The target, a Roadblock/LAMTOR2 domain-containing protein from Candidatus Thorarchaeota: MDATIDNEWRMLYANNPKIQAFAVLKDGEVIWVTENFHGLVDSASDLAEATTSMREKIEINSVAYKRVASSPETLIATADNNQGHLLMALVEGSIWVVAWATHDSIPELTVLDLSKTAVQLIHRL

The starting binder, a nanobody: QVQLQESGGGLVQAGGSLRLSCAASGSDDPIIRSGWYRQAPGKQRELVAAITSGGSTKYANSVKGRFTISRDNAANTVYLQMNSLKPEDTAVYYCNVRLLTPSGRVDKYWGQGTQVTVSS

Here is the predicted structure of the unmutated complex.
Amino acid sequence: MDATIDNEWRMLYANNPKIQAFAVLKDGEVIWVTENFHGLVDSASDLAEATTSMREKIEINSVAYKRVASSPETLIATADNNQGHLLMALVEGSIWVVAWATHDSIPELTVLDLSKTAVQLIHRL
Amino acid sequence: QVQLQESGGGLVQAGGSLRLSCAASGSDDPIIRSGWYRQAPGKQRELVAAITSGGSTKYANSVKGRFTISRDNAANTVYLQMNSLKPEDTAVYYCNVRLLTPSGRVDKYWGQGTQVTVSS
Repeated sequence: MDATIDNEWRMLYANNPKIQAFAVLKDGEVIWVTENFHGLVDSASDLAEATTSMREKIEINSVAYKRVASSPETLIATADNNQGHLLMALVEGSIWVVAWATHDSIPELTVLDLSKTAVQLIHRL
Repeated sequence: QVQLQESGGGLVQAGGSLRLSCAASGSDDPIIRSGWYRQAPGKQRELVAAITSGGSTKYANSVKGRFTISRDNAANTVYLQMNSLKPEDTAVYYCNVRLLTPSGRVDKYWGQGTQVTVSS
């Protein structure tokens, strides 16, 4: 499981290095996270709630991300002051991948890269 | 093998104080979040207080201003100072920690629980 997630993260970063942090949520909890993103553990329940509600703001490490777009399978939230984008994509059921990308990424295109990674994890977690 | 040792519970009169301790051993992996939960008979387990490795804290509304969570990184120990105790604080208190492995996995551990009883 760890090696599977780590391999998919490495491939995602190789394909899009503007994505600089990654995590996996399951049942509203972080089960895997890059070291630079471990603060996500404190926001995990809020992130899980955001996938089923119209919550407008998500705070991670004292940075507020405003919801820009969402669907049943994706979420895009963007922080002010060039503090980047928070991206989510559904793997299956209660399992989501979460990423942070630099402010100069195009979040609508970036979330598609994350969604491809999510598909690779189906039935593997 | 990670072990959590809880201590500091007991019987105390309303208005009194207790200090709970939770010492973690058996792993070199960093603790990225610690917390205290409680469960009264017939109720669901609820978060009381949590602290991150960066020192950020959260408290249940029912304990704000009375309880203080703190951490001693050198001793790998989390504390809950409970002041102005009320009978409704009576519960089994559980320590919880989250460790980050080098491979990125987040592991969650629970203590066995320590009884706190506040008499009127």

The site spans the target's Glu29–Val33 strand, helical residues including Asp2, His38, Val41 and Asp42, and loop residues such as Glu35. The nanobody's CDR3 forms backbone hydrogen bonds with the strand, while CDR1 meets His38, Val41 and Asp42. Nanobody numbering is sequential, and every change is made in the incumbent, the best design so far. All structures and shifts in binding are computed, and none is measured.

## Mutant 1

Q: What does S53L/G104Q/R105L do?

A: Predicted affinity decreases. Leu53 in CDR2 rests against the target's His38, and in CDR3, Gln104 and Leu105 both reach the target's Trp32. However, Arg105's salt bridge to the target's Asp2 is gone, which may outweigh the added packing.

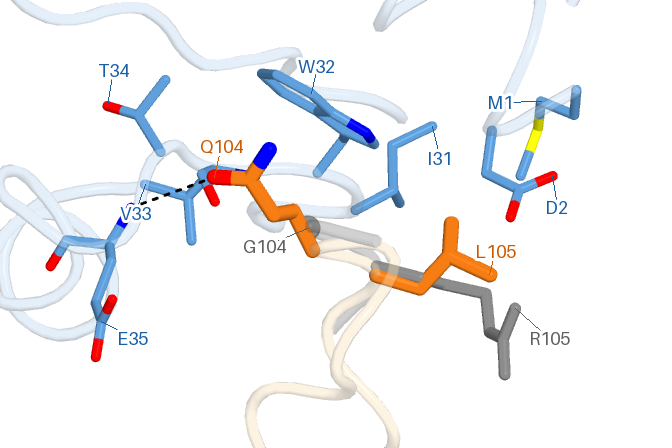
G104Q and R105L near the target's Asp2, Trp32 and Glu35, with old side chains gray, new ones orange and target residues blue. Throughout, dashed lines are the polar contacts of just the one model drawn; the text counts only contacts that most of the models share.

## Mutant 2

Q: How does I32L/K108F fare?

A: The predicted effect is strongly negative. In the incumbent, Ile32 of CDR1 lies against the target's His38 and Val41, and Lys108 of CDR3 pairs with its Glu29. Phenylalanine cannot form that salt bridge, but the mutant has no reliable modelled position, so the cause is uncertain.

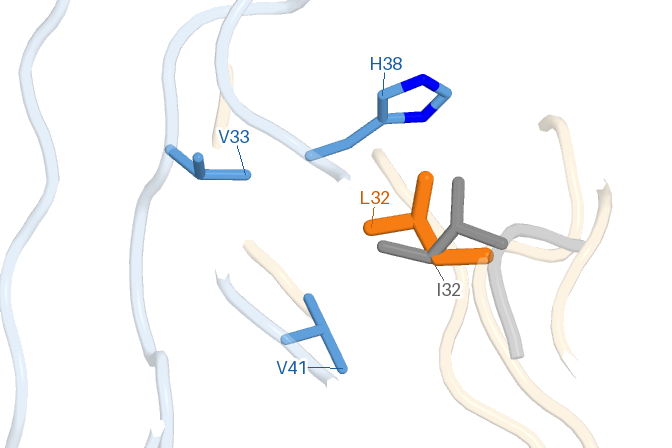
I32L beside the target's Val33, His38 and Val41.

## Mutant 3

Q: What follows from S53D/G54A?

A: Predicted affinity increases, making this the incumbent. Ser53 only grazed the target's His38, whereas Asp53 hydrogen-bonds to it. Ala54 makes no lasting contact, and the binder's nearby Lys58 gains a salt bridge to the target's Asp42. These polar links plausibly help, though neither change is tested alone.

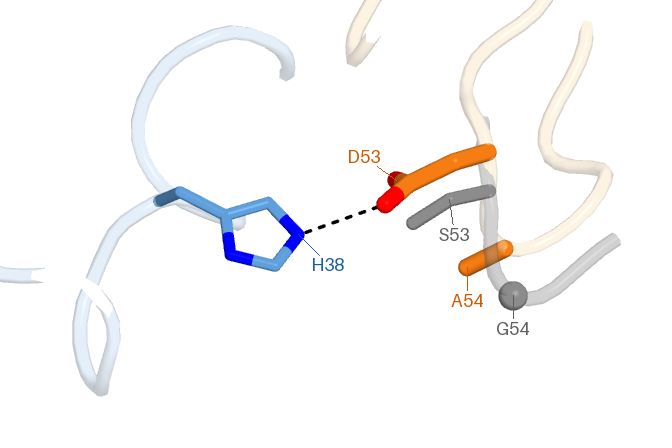
S53D and G54A with the target's His38.

## Mutant 4

Q: What about R98L, in CDR3?

A: The predicted effect is positive, and Leu98 is carried forward. Arg98 formed a salt bridge with the target's Glu29, while leucine settles against the target's Val41. Covering that hydrophobic side chain seems worth more, perhaps because the binder's Lys108 also pairs with Glu29.

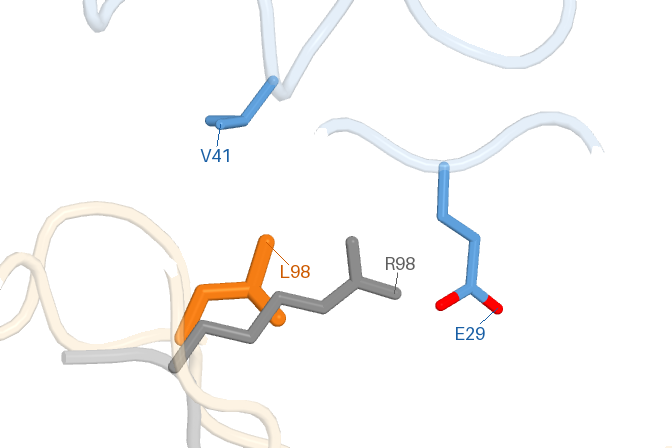
R98L with the target's Glu29 and Val41.

## Mutant 5

Q: Does S56N in CDR2 make a difference?

A: Predicted affinity is essentially unchanged, so Ser56 stays. Both small polar side chains merely brush the target's Asp42.

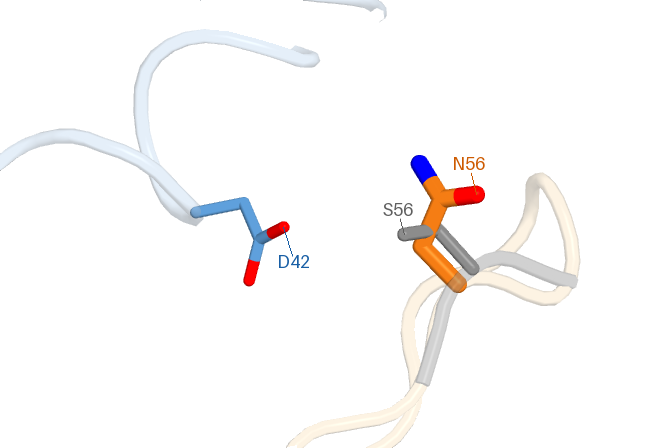
S56N near the target's Asp42.

## Mutant 6

Q: What happens with L98R/R105Y?

A: Predicted affinity decreases. Arg98 gives up the target's Val41 and hardly reaches Glu29. Tyr105 contacts the target's Met1, Ile5, Trp32 and Asp2 backbone, but cannot keep the salt bridge to Asp2. The binder's Arg33 also loses its bridge to Asp42, and Ser103 its hydrogen bond to Asp2. Undoing R98L probably explains part of the decline.

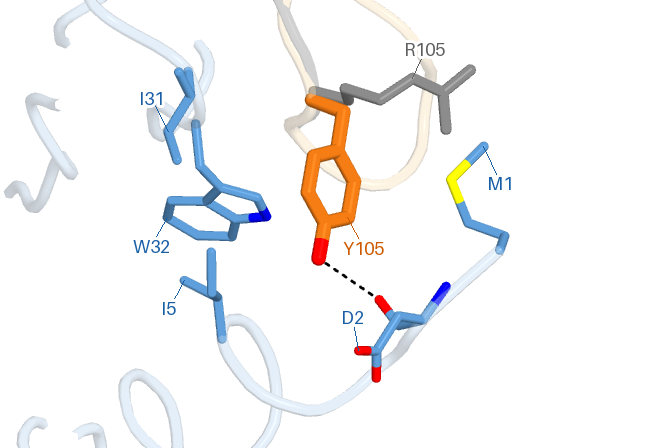
R105Y among the target's Met1, Asp2, Ile5 and Trp32.

## Mutant 7

Q: What is the effect of G104I?

A: Predicted affinity decreases sharply, and no dependable binding arrangement emerges. Gly104 makes a backbone hydrogen bond with the target's Val33. Isoleucine branches right beside the backbone and may disfavor the loop shape this bond needs.

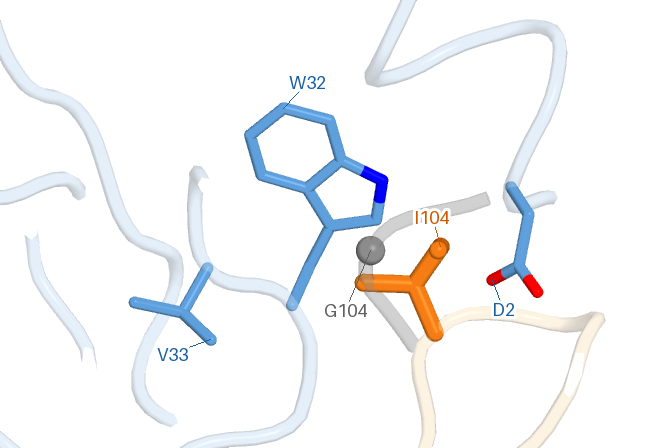
G104I near the target's Asp2, Trp32 and Val33.

## Mutant 8

Q: How does S56K/K58R/G104N compare?

A: The predicted effect is positive, and all three changes enter the incumbent. Lys56 and Arg58 each form a salt bridge with the target's Asp42, where Ser56 and Lys58 had none in the previous incumbent. Asn104 keeps the backbone bond to the target's Val33, adds another hydrogen bond there and leans on Trp32. Asparagine tolerates many glycine-like backbone shapes, which may suit this loop, but the credit cannot be divided.

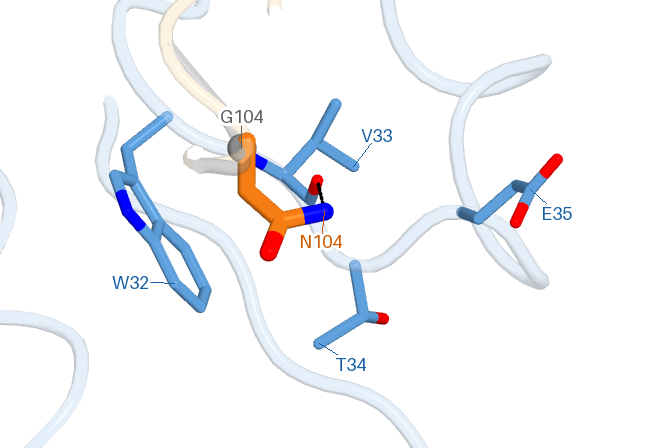
G104N alongside the target's Trp32, Val33, Thr34 and Glu35.

## Mutant 9

Q: What comes of I32V/L100I/K108R?

A: A large decrease in predicted affinity. The binder's shorter Val32 no longer holds the target's His38 and Val41, and Ile100 moves from the target's Glu35 to its Val33 and His38. Arg108 keeps the bridge to Glu29. In CDR2, Thr52, Asp53 and Lys56 lose contacts, suggesting a looser grip on the helix.

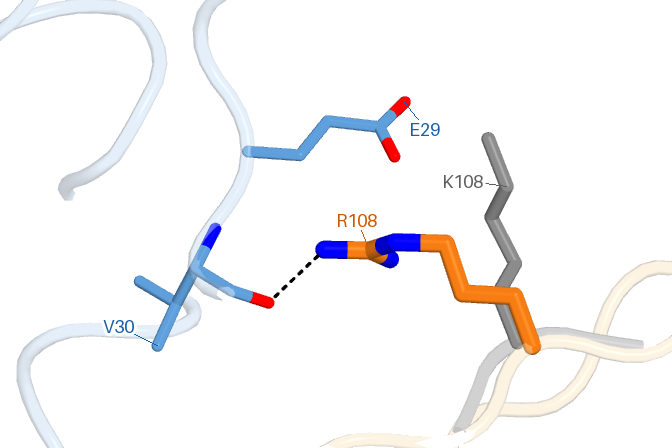
K108R with the target's Glu29 and Val30.

## Mutant 10

Q: And R33W/S103D/V106L?

A: The predicted effect is markedly negative. The binder's Trp33 hydrogen-bonds to the target's Asp42 but lacks arginine's charge. Asp103 puts a negative charge beside the target's Asp2, replacing a hydrogen bond with likely repulsion. Leu106 keeps the backbone bond to the target's Ile31, though its packing shifts, and the binder's Leu98 leaves Val41.

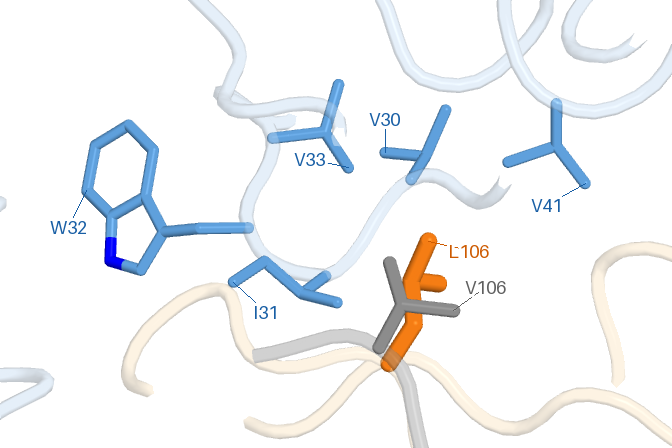
V106L among the target's Val30, Ile31, Val33 and Val41.

## Mutant 11

Q: Where does R33Y/D53G lead?

A: Predicted affinity decreases. Tyr33 lies against the target's Val41 and Asp42 without a salt bridge, and Gly53 has no side chain to bond with His38. The binder's Val106 also slips off Val41. Any of these losses could contribute.

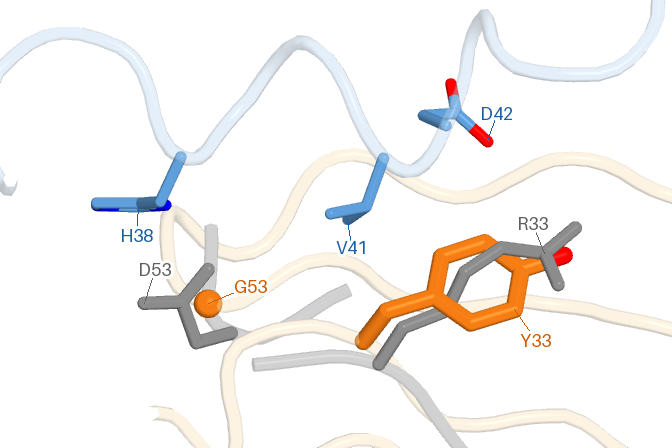
R33Y and D53G facing the target's His38, Val41 and Asp42.

## Mutant 12

Q: What does R33V do?

A: Predicted affinity decreases steeply. Valine cannot pair with the target's Asp42 and scarcely reaches its Val41, which the binder's Leu98 and Val106 also abandon. This single change suggests that Arg33 both supplies charge and supports the surrounding hydrophobic cluster.

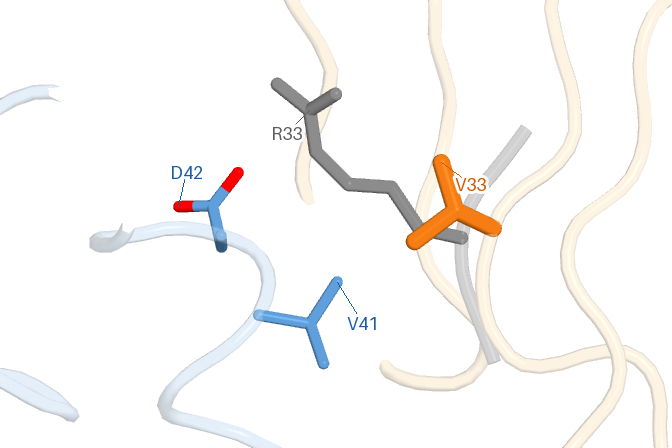
R33V near the target's Val41 and Asp42.

## Mutant 13

Q: How does K56L turn out?

A: The predicted effect is about neutral, and Lys56 is retained. Leucine trades the salt bridge to the target's Asp42 for contact with its Asn61, while the binder's Arg58 gains a bridge to Asp46. The lysine's bridge therefore looks replaceable.

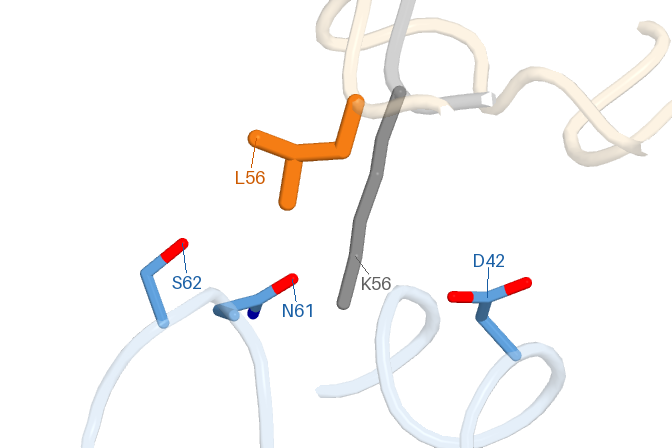
K56L with the target's Asp42, Asn61 and Ser62.

## Mutant 14

Q: What results from T52S/R105F/V106T?

A: The predicted effect is heavily negative. The nanobody shifts on the target, and none of the new residues makes a stable contact. Gone are Thr52's packing on the target's Asp42, Arg105's bridge to Asp2 and Val106's hold on the strand. The binder's Arg33 and Arg58 also lose their bridges to Asp42, so blame is hard to assign.

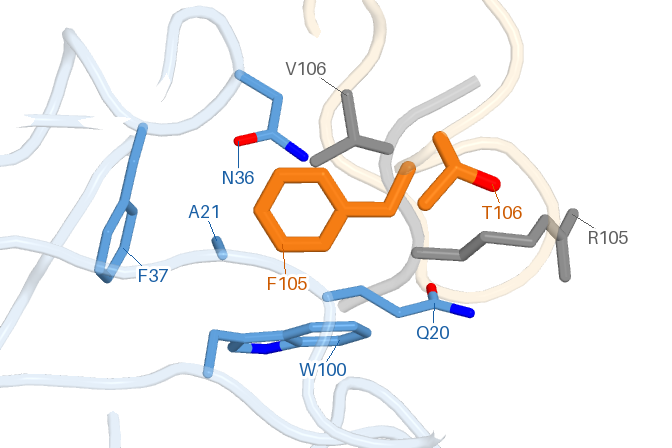
V106T and R105F, with the old binder laid onto the new pose, and the target's Gln20, Ala21, Asn36, Phe37 and Trp100.

## Mutant 15

Q: What happens with V106E?

A: Predicted affinity decreases greatly, and the mutant cannot be placed with confidence. Val106 nestles among the target's Val30, Ile31 and Val41, with a backbone bond to Ile31. Burying a charge in that hydrophobic patch is probably costly.

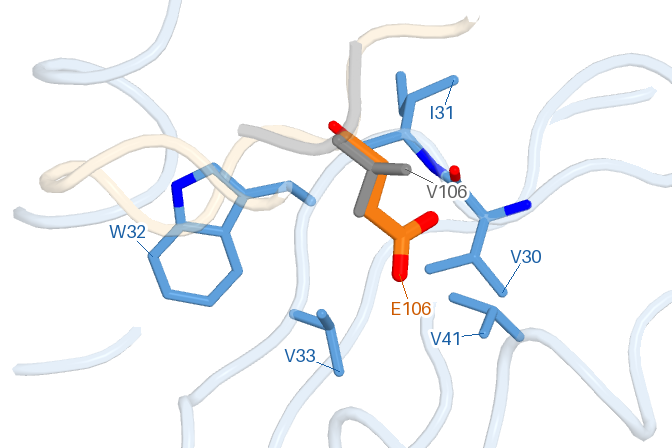
V106E laid onto the earlier design's pose, among the target's Val30, Ile31, Val33 and Val41.

## The best design

Mutant 8 is best overall, with a confidently modelled interface and far higher predicted affinity than the start. It carries S53D/G54A/S56K/K58R/R98L/G104N.

Its sequence: QVQLQESGGGLVQAGGSLRLSCAASGSDDPIIRSGWYRQAPGKQRELVAAITDAGKTRYANSVKGRFTISRDNAANTVYLQMNSLKPEDTAVYYCNVLLLTPSNRVDKYWGQGTQVTVSS

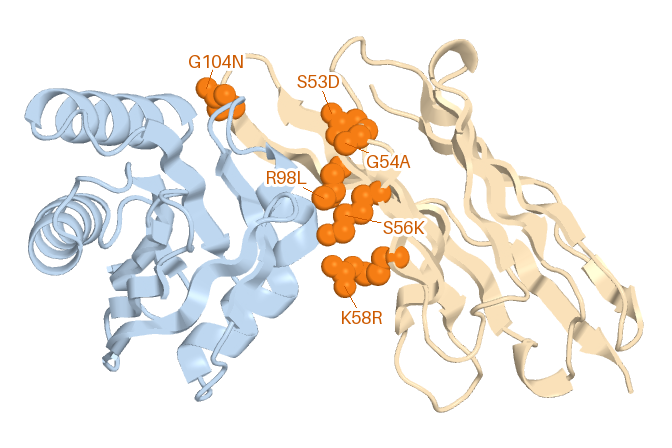
The final complex, with the target pale blue, the binder pale orange and side chains that differ from the start as orange spheres.

## What this target wants

The predictions favor a hydrophobic center, with the binder's Ile32, Leu98 and Val106 gathered on the target's Val41. CDR3 pairs with the target's strand through backbone bonds at binder positions 104 and 106, with asparagine or glycine suiting 104.

Around that center, they favor positive charges facing the target's acids: Arg33 and Arg58 at Asp42, Arg105 at Asp2 and Lys108 at Glu29. The binder's Asp53 and Ser103 supply hydrogen bonds to the target's His38 and Asp2, while position 56 is permissive.

The clearest things to avoid, each isolated by a single change, are valine at binder position 33, isoleucine at 104 and glutamate at 106. Replacing Ile32 or Arg105, or putting an acid at 103, also looks unfavorable, though that evidence comes only from combined changes.